# Nanobody recognition of a Streptomyces LuxR-related regulator

The target is a LuxR C-terminal-related transcriptional regulator from Streptomyces.

Target sequence: MATPDPSHISKAQQLVASRVVKGHSNASISAKLQRSESTVRSHIQKGSKIVGCASGSSRAMYAHALLTRKQVAPPSTPRTGIHFTAREERLLHALVTHSRIDDIARAAGIHRDDVRLETDALRCKTRALNNAHLVGIAHSLKIFERAAHEAPEGAPHASVPGL

Starting nanobody, numbered sequentially along the chain: QVQLVESGGGLVQAGGSLKVSCAASGRYFIFYTMAWFRQAPGKEREFVSGINVDGSTKYADSVKGRFTISRDNTKNTVSLQMDSLKPEDTAVYYCAAVHGNLIRLDQQEFYDYWGQGTQVTVSS

Backbone model:
Amino acid sequence: MATPDPSHISKAQQLVASRVVKGHSNASISAKLQRSESTVRSHIQKGSKIVGCASGSSRAMYAHALLTRKQVAPPSTPRTGIHFTAREERLLHALVTHSRIDDIARAAGIHRDDVRLETDALRCKTRALNNAHLVGIAHSLKIFERAAHEAPEGAPHASVPGL
Amino acid sequence: QVQLVESGGGLVQAGGSLKVSCAASGRYFIFYTMAWFRQAPGKEREFVSGINVDGSTKYADSVKGRFTISRDNTKNTVSLQMDSLKPEDTAVYYCAAVHGNLIRLDQQEFYDYWGQGTQVTVSS
Repeated sequence: MATPDPSHISKAQQLVASRVVKGHSNASISAKLQRSESTVRSHIQKGSKIVGCASGSSRAMYAHALLTRKQVAPPSTPRTGIHFTAREERLLHALVTHSRIDDIARAAGIHRDDVRLETDALRCKTRALNNAHLVGIAHSLKIFERAAHEAPEGAPHASVPGL
Repeated sequence: QVQLVESGGGLVQAGGSLKVSCAASGRYFIFYTMAWFRQAPGKEREFVSGINVDGSTKYADSVKGRFTISRDNTKNTVSLQMDSLKPEDTAVYYCAAVHGNLIRLDQQEFYDYWGQGTQVTVSS
């Protein structure tokens, strides 16, 4: 009989986590699950440790770890035709690896003063409710799976799904 | 997805030094946590050293003070400088990677991408 995988979150944690990646606030999750916000925060904190997040990780970083570890399904995309530039993809990568604005800016190769503006633009483009939802949508679009194969020009024939 | 290729393995006498390197494909290397694992014949693969996206490092107790992990984000490489080598360091050394920050660098199941390995042999 195999012991539980230590990186697998509990059912209670999964109910909270599935809503985190859909952009639900702690207050919204609390109301929906009929649990206190303190309990919701506890589930997030415990789930974060299980999926390997450091203390102080952002909600976006938690969403990324959940989805990378396949603990929850990625959310549906709110619209079709979402495409990211190389600059936008780099910012998405920075948002899921760093929580401090200075670190995000350095990793993304953009001015610190532009981080908020460009992140807001990404949320607007995707209709994401917050950064955790933005990361969820990016997972649905397979953004983080494309890093090894960069097409330098536009990809005119990237139309064959499932192969 | 990232591809990893190790190099720099070889035969060295006990007490000697060797540097193994791992080249990573792609332009998003700076967002990957990198690690070295090793596997000796008849043994389970074990953690050697890791380096997180923020540059923080971890070492297995058996290699602390002798091995130094480093990364060069401009060359997309992670390296392991191995000094004061012992015959028990003989193994295939594997480079591993995962996207994002990891608090527990030594858990091999968290790494999604693996190289083919490079042989290090330490003779007495």

All structures and binding outcomes described here are computed predictions, and none has been measured in an experiment.

## CDR1 and the helix around target His93

Round 1 makes the edits Y28W/F31G in CDR1. Binder Tyr28 hydrogen-bonds to target Glu89 and rests against Arg90, His93 and Ala147, while binder Phe31 covers target Arg90, His93, Ala94, Thr97 and Ala107. The pair is predicted to be very harmful, and no reliable binding pose emerges. Glycine probably leaves the helix face uncovered, and tryptophan lacks the tyrosine hydroxyl, but their effects cannot be separated.

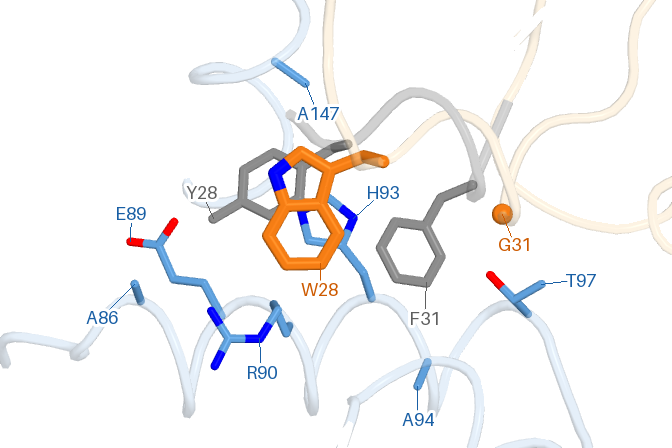
Y28W/F31G near target Glu89, Arg90, His93 and Thr97, with old side chains gray, new ones orange and target residues blue. Only one of the repeated predictions is pictured each time, with dashes for its possible hydrogen bonds; the text counts only contacts that most of the models share.

## The target Gly52 loop and the His93 helix

Round 2 tries I103L in CDR3, where Ile103 forms a backbone-to-backbone hydrogen bond with target Gly52 and lies against Gly52, Cys53 and Ala54. Predicted affinity increases, and the variant becomes the baseline. In a shifted pose, Leu103 keeps the hydrogen bond and the contacts with target Gly52 and Ala54. Moving the side-chain branch away from the backbone may let the two loops meet more comfortably.

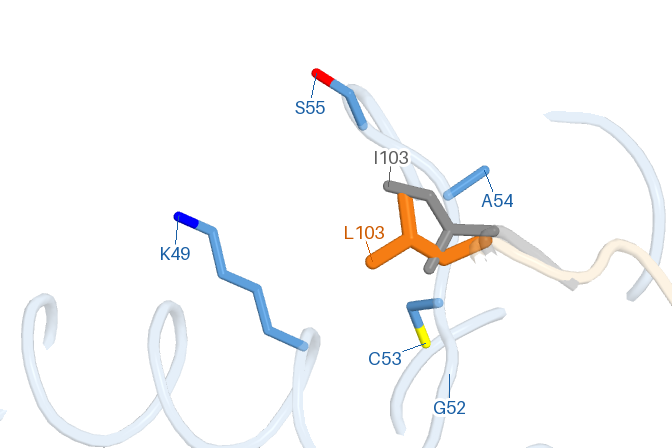
I103L beside target Gly52, Cys53 and Ala54.

Round 3 combines Y28D/Y111L. Binder Tyr28 bonds to target Glu89 and leans on His93, whereas binder Tyr111 has no lasting contact. The calculation strongly disfavors the variant and finds no dependable pose. Aspartate would remove a ring and bring a negative charge near target Glu89, though losing Tyr111 could also unsettle CDR3.

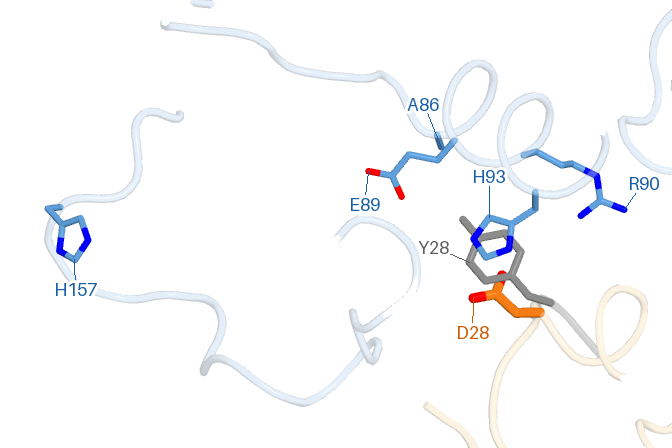
Y28D with target Glu89, Arg90 and His93.

Round 4 introduces L102N/L105F. Binder Leu102 only grazes target Gly52, and binder Leu105 makes no consistent contact. The result is expected to be a much stronger binder, and both edits are kept.

The pose shifts, and Asn102 hydrogen-bonds to the backbone of target Val51 and lies against Gly52, where binder Leu103 loses its packing. Binder Arg104 gains bonds to the backbone of target Pro6 and Ile50, and binder Val53 meets target Thr97. An amide plausibly suits exposed backbone better than a hydrocarbon does, although Phe105, still without a steady partner, may help shape the loop.

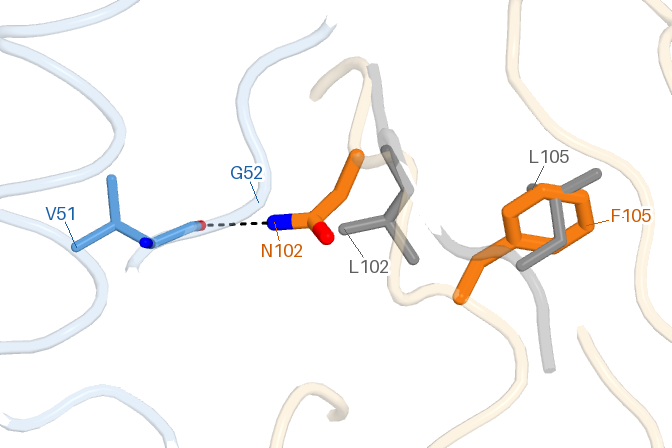
L102N/L105F with target Val51 and Gly52.

## Around target Thr97 and Ala107

Round 5 tests F31G/V98I. Binder Phe31 still spans the patch from target Arg90 to Thr97, along with Ala107, and binder Val98 brushes target Arg69. Predicted affinity decreases sharply, with no credible pose. Loss of the ring, shared with round 1, is the likeliest cause, though neither round isolates it.

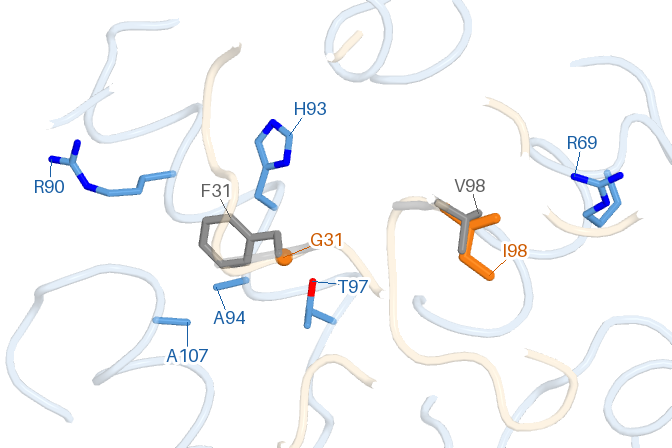
F31G/V98I with target Arg69, His93, Thr97 and Ala107.

Round 6 makes V53P in CDR2, where Val53 sits against target Thr97. The edit is predicted to be harmful. Pro53 touches the same residue, so the contacts do not explain the loss; proline may constrain the loop unfavorably.

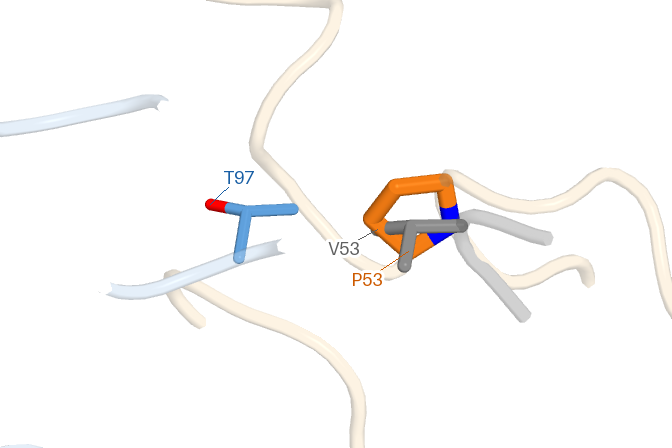
V53P next to target Thr97.

In round 7, I30S replaces a CDR1 side chain that just reaches target Arg90 and Ala107. The edit is predicted to be harmless but brings no gain, and the baseline keeps Ile30. Ser30 retains a faint contact with target Arg90, suggesting that this peripheral position does not need hydrophobic bulk.

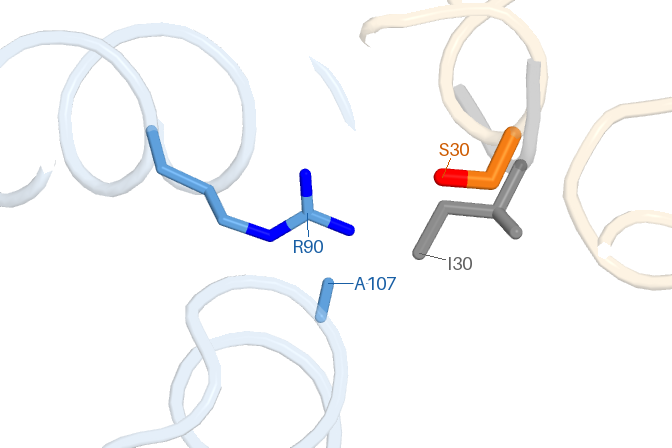
I30S near target Arg90 and Ala107.

## CDR3 from target Ile50 to His64

Round 8 tries R104V. Binder Arg104 hydrogen-bonds to the backbone of target Pro6 and Ile50 and rests on Gly52. The variant is expected to be a far weaker binder. Val104 merely skims target Gly52, binder Asn102 loses its hold on target Val51 and Gly52, and binder Glu109 parts from target Pro6. Valine has neither arginine's reach nor its side-chain donors, which appear to secure the neighboring contacts too.

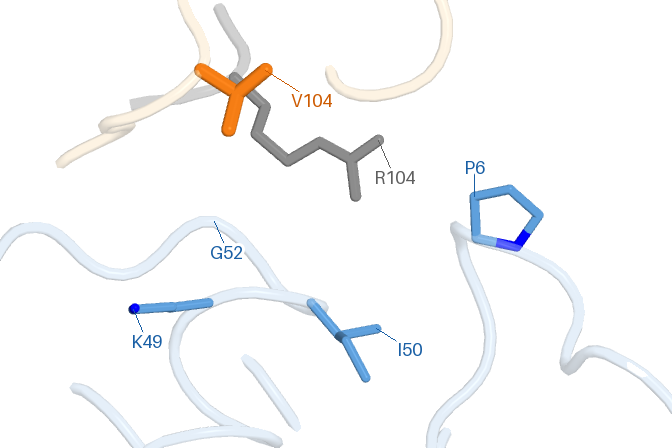
R104V with target Pro6, Ile50 and Gly52.

Round 9 adds a side chain with G100T, at a glycine in marginal contact with target Thr97. This is strongly disfavored by the calculation. Thr100 brushes target His64, binder His99 gains a backbone hydrogen bond to that residue, and binder Asn101 reaches target Met61 and Thr97. These added contacts do not account for the result. The loop may need a conformation or a tight clearance that glycine allows.

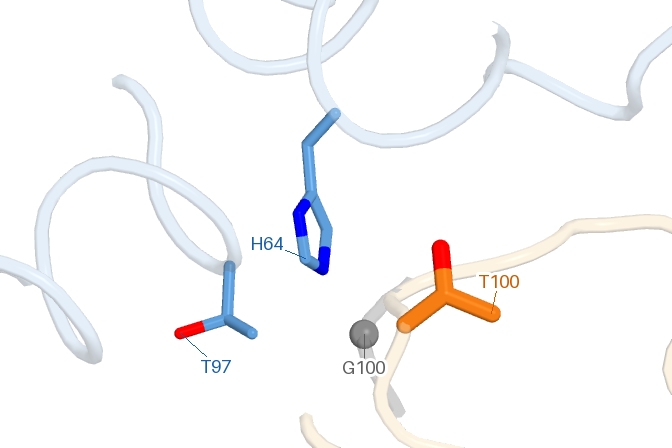
G100T near target His64 and Thr97.

Round 10 tests H99L. Binder His99 hydrogen-bonds to target His64 and His93 and nestles against both, as well as Phe144. Predicted affinity is essentially unchanged, so His99 stays. Leu99 contacts the same residues plus target Val96, and bonds to His64 through its own backbone. Added hydrophobic packing seems to offset the lost side-chain hydrogen bonds.

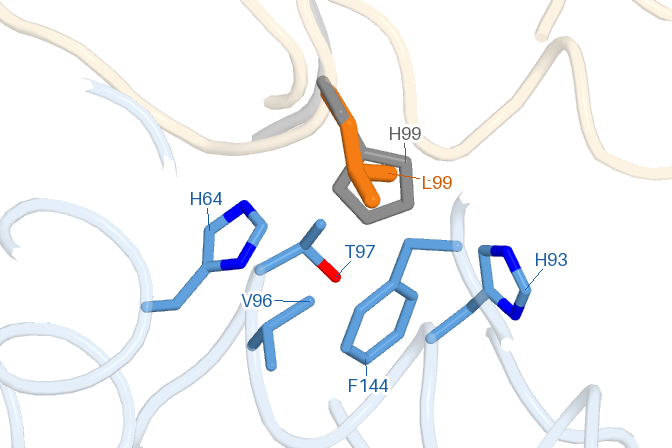
H99L among target His64, His93, Val96 and Phe144.

## The CDR1 aromatics and the target's N-terminal segment

Round 11 pairs Y28Q/Y32W. Binder Tyr28 bonds to target Glu89 and lies against Arg90, His93 and Ala147, while binder Tyr32 grazes target Phe144. Together the edits are predicted to be very harmful. Gln28 keeps only the His93 contact and Trp32 remains marginal, although binder Arg104 gains packing against target Pro6. Glutamine probably cannot replace a ring that both covers the helix and positions a hydroxyl, but the bulkier Trp32 may share the blame.

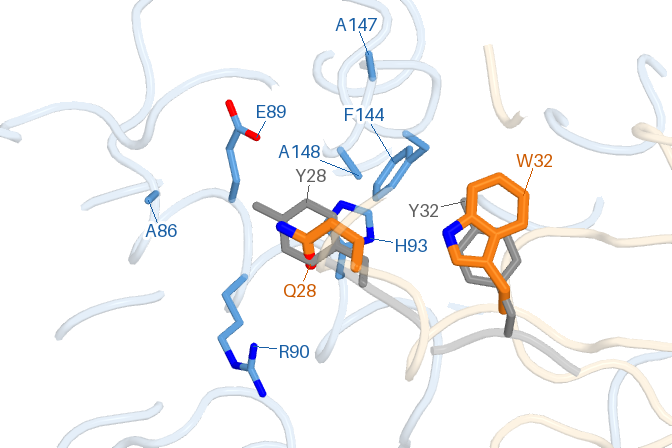
Y28Q/Y32W with target Glu89, His93 and Phe144.

Round 12 makes Q107I, at a CDR3 residue that lightly touches target Pro6. The calculation favors the edit, which joins the baseline. Ile107 only brushes target Ser7, but the backbone of binder Asn101 now bonds to target Arg69, and binder Asp112 forms a salt bridge with target Lys70. Meanwhile binder Asn102 loosens from target Val51 and Gly52, and binder Glu109 from target Pro6. The benefit may come from this resettling of CDR3.

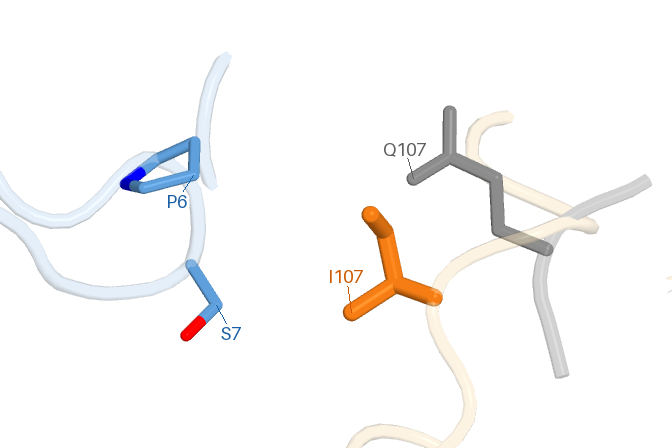
Q107I beside target Pro6 and Ser7.

Round 13 tries F31P, replacing the ring that lies over target Arg90, His93, Ala94, Thr97 and Ala107. Predicted affinity decreases steeply, and the binder cannot be placed with confidence. This single edit shows that the position matters by itself. Proline probably covers too little of the patch, as glycine would, and may also distort CDR1.

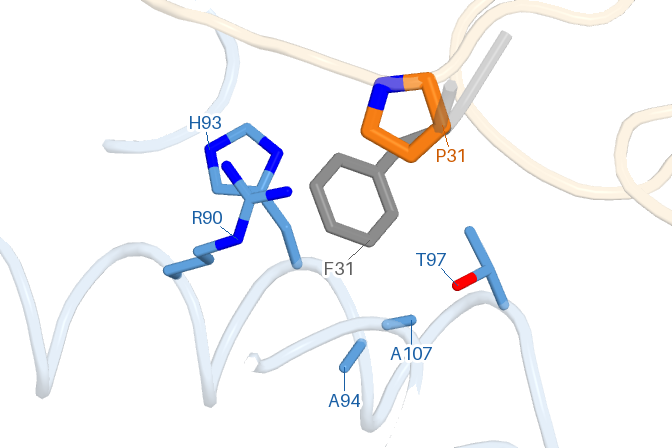
F31P laid onto the baseline pose, with target Arg90, His93, Ala94, Thr97 and Ala107.

## The target histidines and the Val51 backbone

Round 14 combines G26H/H99N. Binder Gly26 just reaches target Leu163, and binder His99 bonds to target His64 and His93 while contacting Phe144. The variant is expected to be a weaker binder. Asn99 preserves hydrogen bonds to both histidines but no longer packs against His93 or Phe144. His26 skims target Arg146 and Ala148, and binder Arg27 gains a salt bridge with target Glu89. Taken with H99L, this suggests that filling the site matters more than hydrogen bonding, though His26 may contribute to the loss.

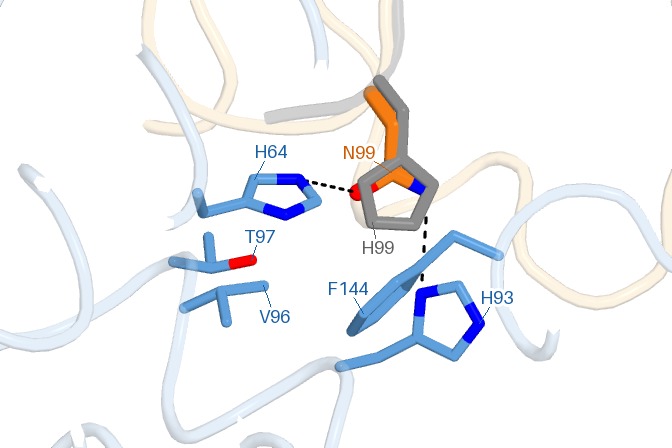
H99N among target His64, His93 and Phe144.

Round 15 restores a starting residue with N102L. In this baseline, binder Asn102 has only light contacts with target Val51, Gly52 and Arg69. The reversal is predicted to be very harmful. Leu102 grazes Gly52 and the pose shifts: binder Glu109 and Phe110 take over from Asn101 in bonding to target Arg69, and the salt bridge to target Lys70 breaks. This supports a role for asparagine in round 4, and its sparse contacts here suggest that it helps seat the loop.

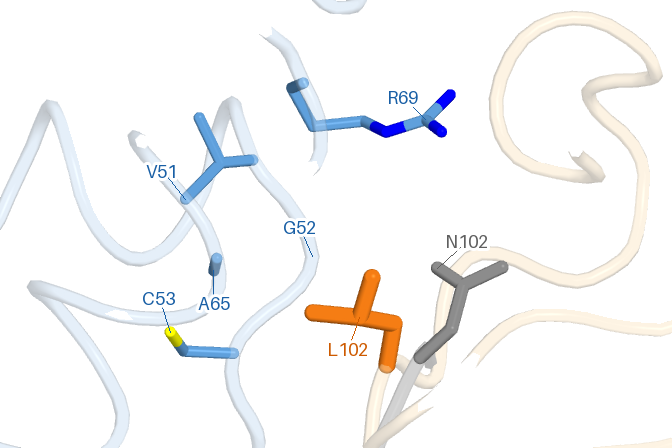
N102L near target Val51, Gly52 and Arg69.

## Around target Arg69 and across to CDR1

Round 16 introduces D112T/Y113W. Binder Asp112 holds the salt bridge with target Lys70, and binder Tyr113 has no persistent contact. The pair is predicted to be helpful and is carried forward. Thr112 gives up the bridge and brushes target Thr68, while Trp113 lightly meets target Phe144 and Glu145. Elsewhere, the backbones of binder Arg27 and His99 bond to target Ala147 and His64, respectively, and binder Asn102 settles against target Arg69. The gain may be indirect and cannot be assigned to either edit.

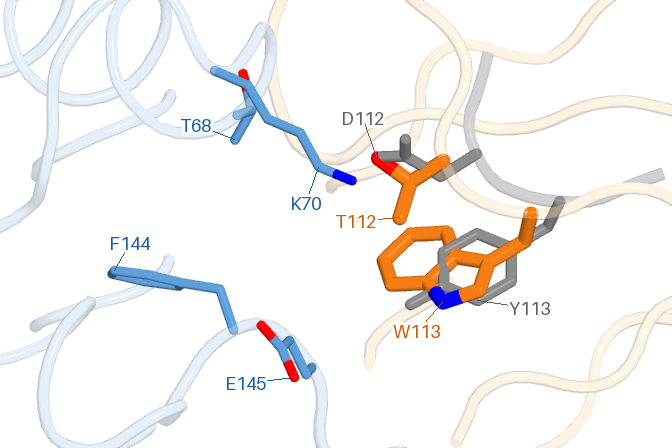
D112T/Y113W with target Thr68, Lys70, Phe144 and Glu145.

Round 17 tests F31V/N101F. Binder Phe31 occupies its patch around target Ala94, and binder Asn101 bonds to the backbone of target Thr97 and, through its own backbone, to target Arg69. The calculation strongly disfavors the pair. Val31 scarcely reaches target His93 and Thr97. Phe101 keeps the Arg69 bond and meets target Ala54 but loses Thr97, as does binder Val53. Valine appears too small for the patch, though the lost amide at position 101 may also count.

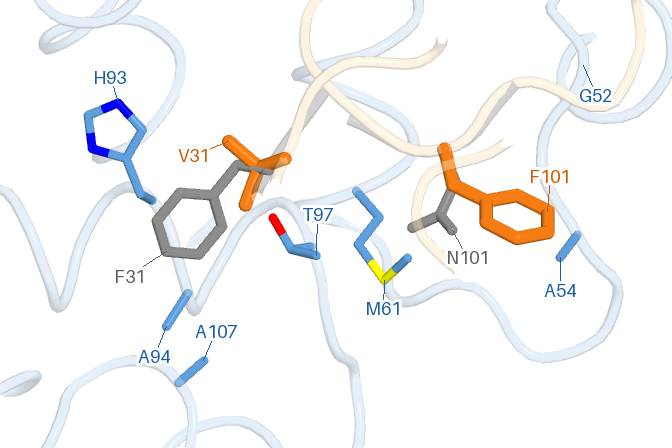
F31V/N101F with target Ala54, His93 and Thr97.

Round 18 makes Y32L/F110Y. Binder Tyr32 grazes target Arg146, and binder Phe110 lies against target Ser7, Val51 and Arg69. Predicted affinity decreases greatly. Tyr110 keeps those contacts and adds hydrogen bonds to the backbone of target Ser7 and Ile50, while Leu32 has no steady partner. The pose shifts, costing binder Arg27 its bond to target Ala147 and binder Arg104 its packing against target Ile50. Either edit might cause this displacement, which seems to outweigh the new bonds.

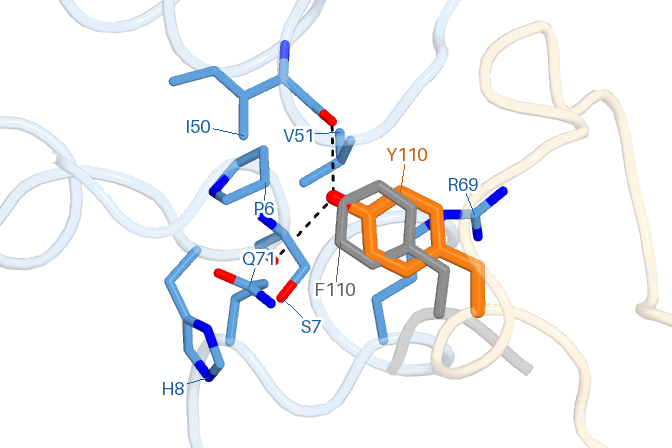
F110Y with target Ser7, Ile50, Val51 and Arg69.

## The whole interface

The best design is the baseline from round 16, carrying L102N/I103L/L105F/Q107I/D112T/Y113W, all in CDR3. Its interface is modelled with confidence, and it is expected to be a much stronger binder than the starting nanobody.

Its sequence: QVQLVESGGGLVQAGGSLKVSCAASGRYFIFYTMAWFRQAPGKEREFVSGINVDGSTKYADSVKGRFTISRDNTKNTVSLQMDSLKPEDTAVYYCAAVHGNNLRFDIQEFYTWWGQGTQVTVSS

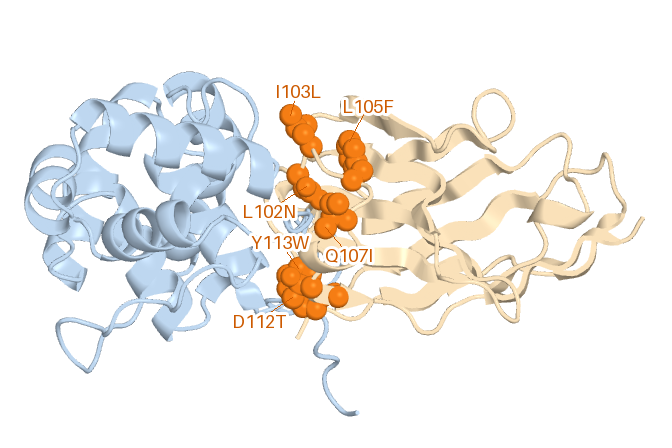
The final complex, with the target pale blue, the binder pale orange and side chains that differ from the start as orange spheres.

The predictions favor aromatic CDR1 residues against the target's His93 helix: tyrosine at binder position 28 to reach target Glu89, and phenylalanine at binder position 31 to cover the adjacent patch. In CDR3 they favor a space-filling histidine or leucine at 99, glycine at 100, asparagine at 102 and leucine at 103. Binder Arg104 supplies long-reaching donors for exposed target backbone, and binder Ile107 and Phe110 provide nonpolar surface beside target Ser7. Binder position 30 tolerates serine, and the salt bridge to target Lys70 appears dispensable.

The calculations argue against shrinking the binder's CDR1 rings, placing proline at 31 or 53, and putting aliphatic side chains at 102 or 104. They also caution against judging an edit by added hydrogen bonds, since several variants gain them while predicted affinity falls.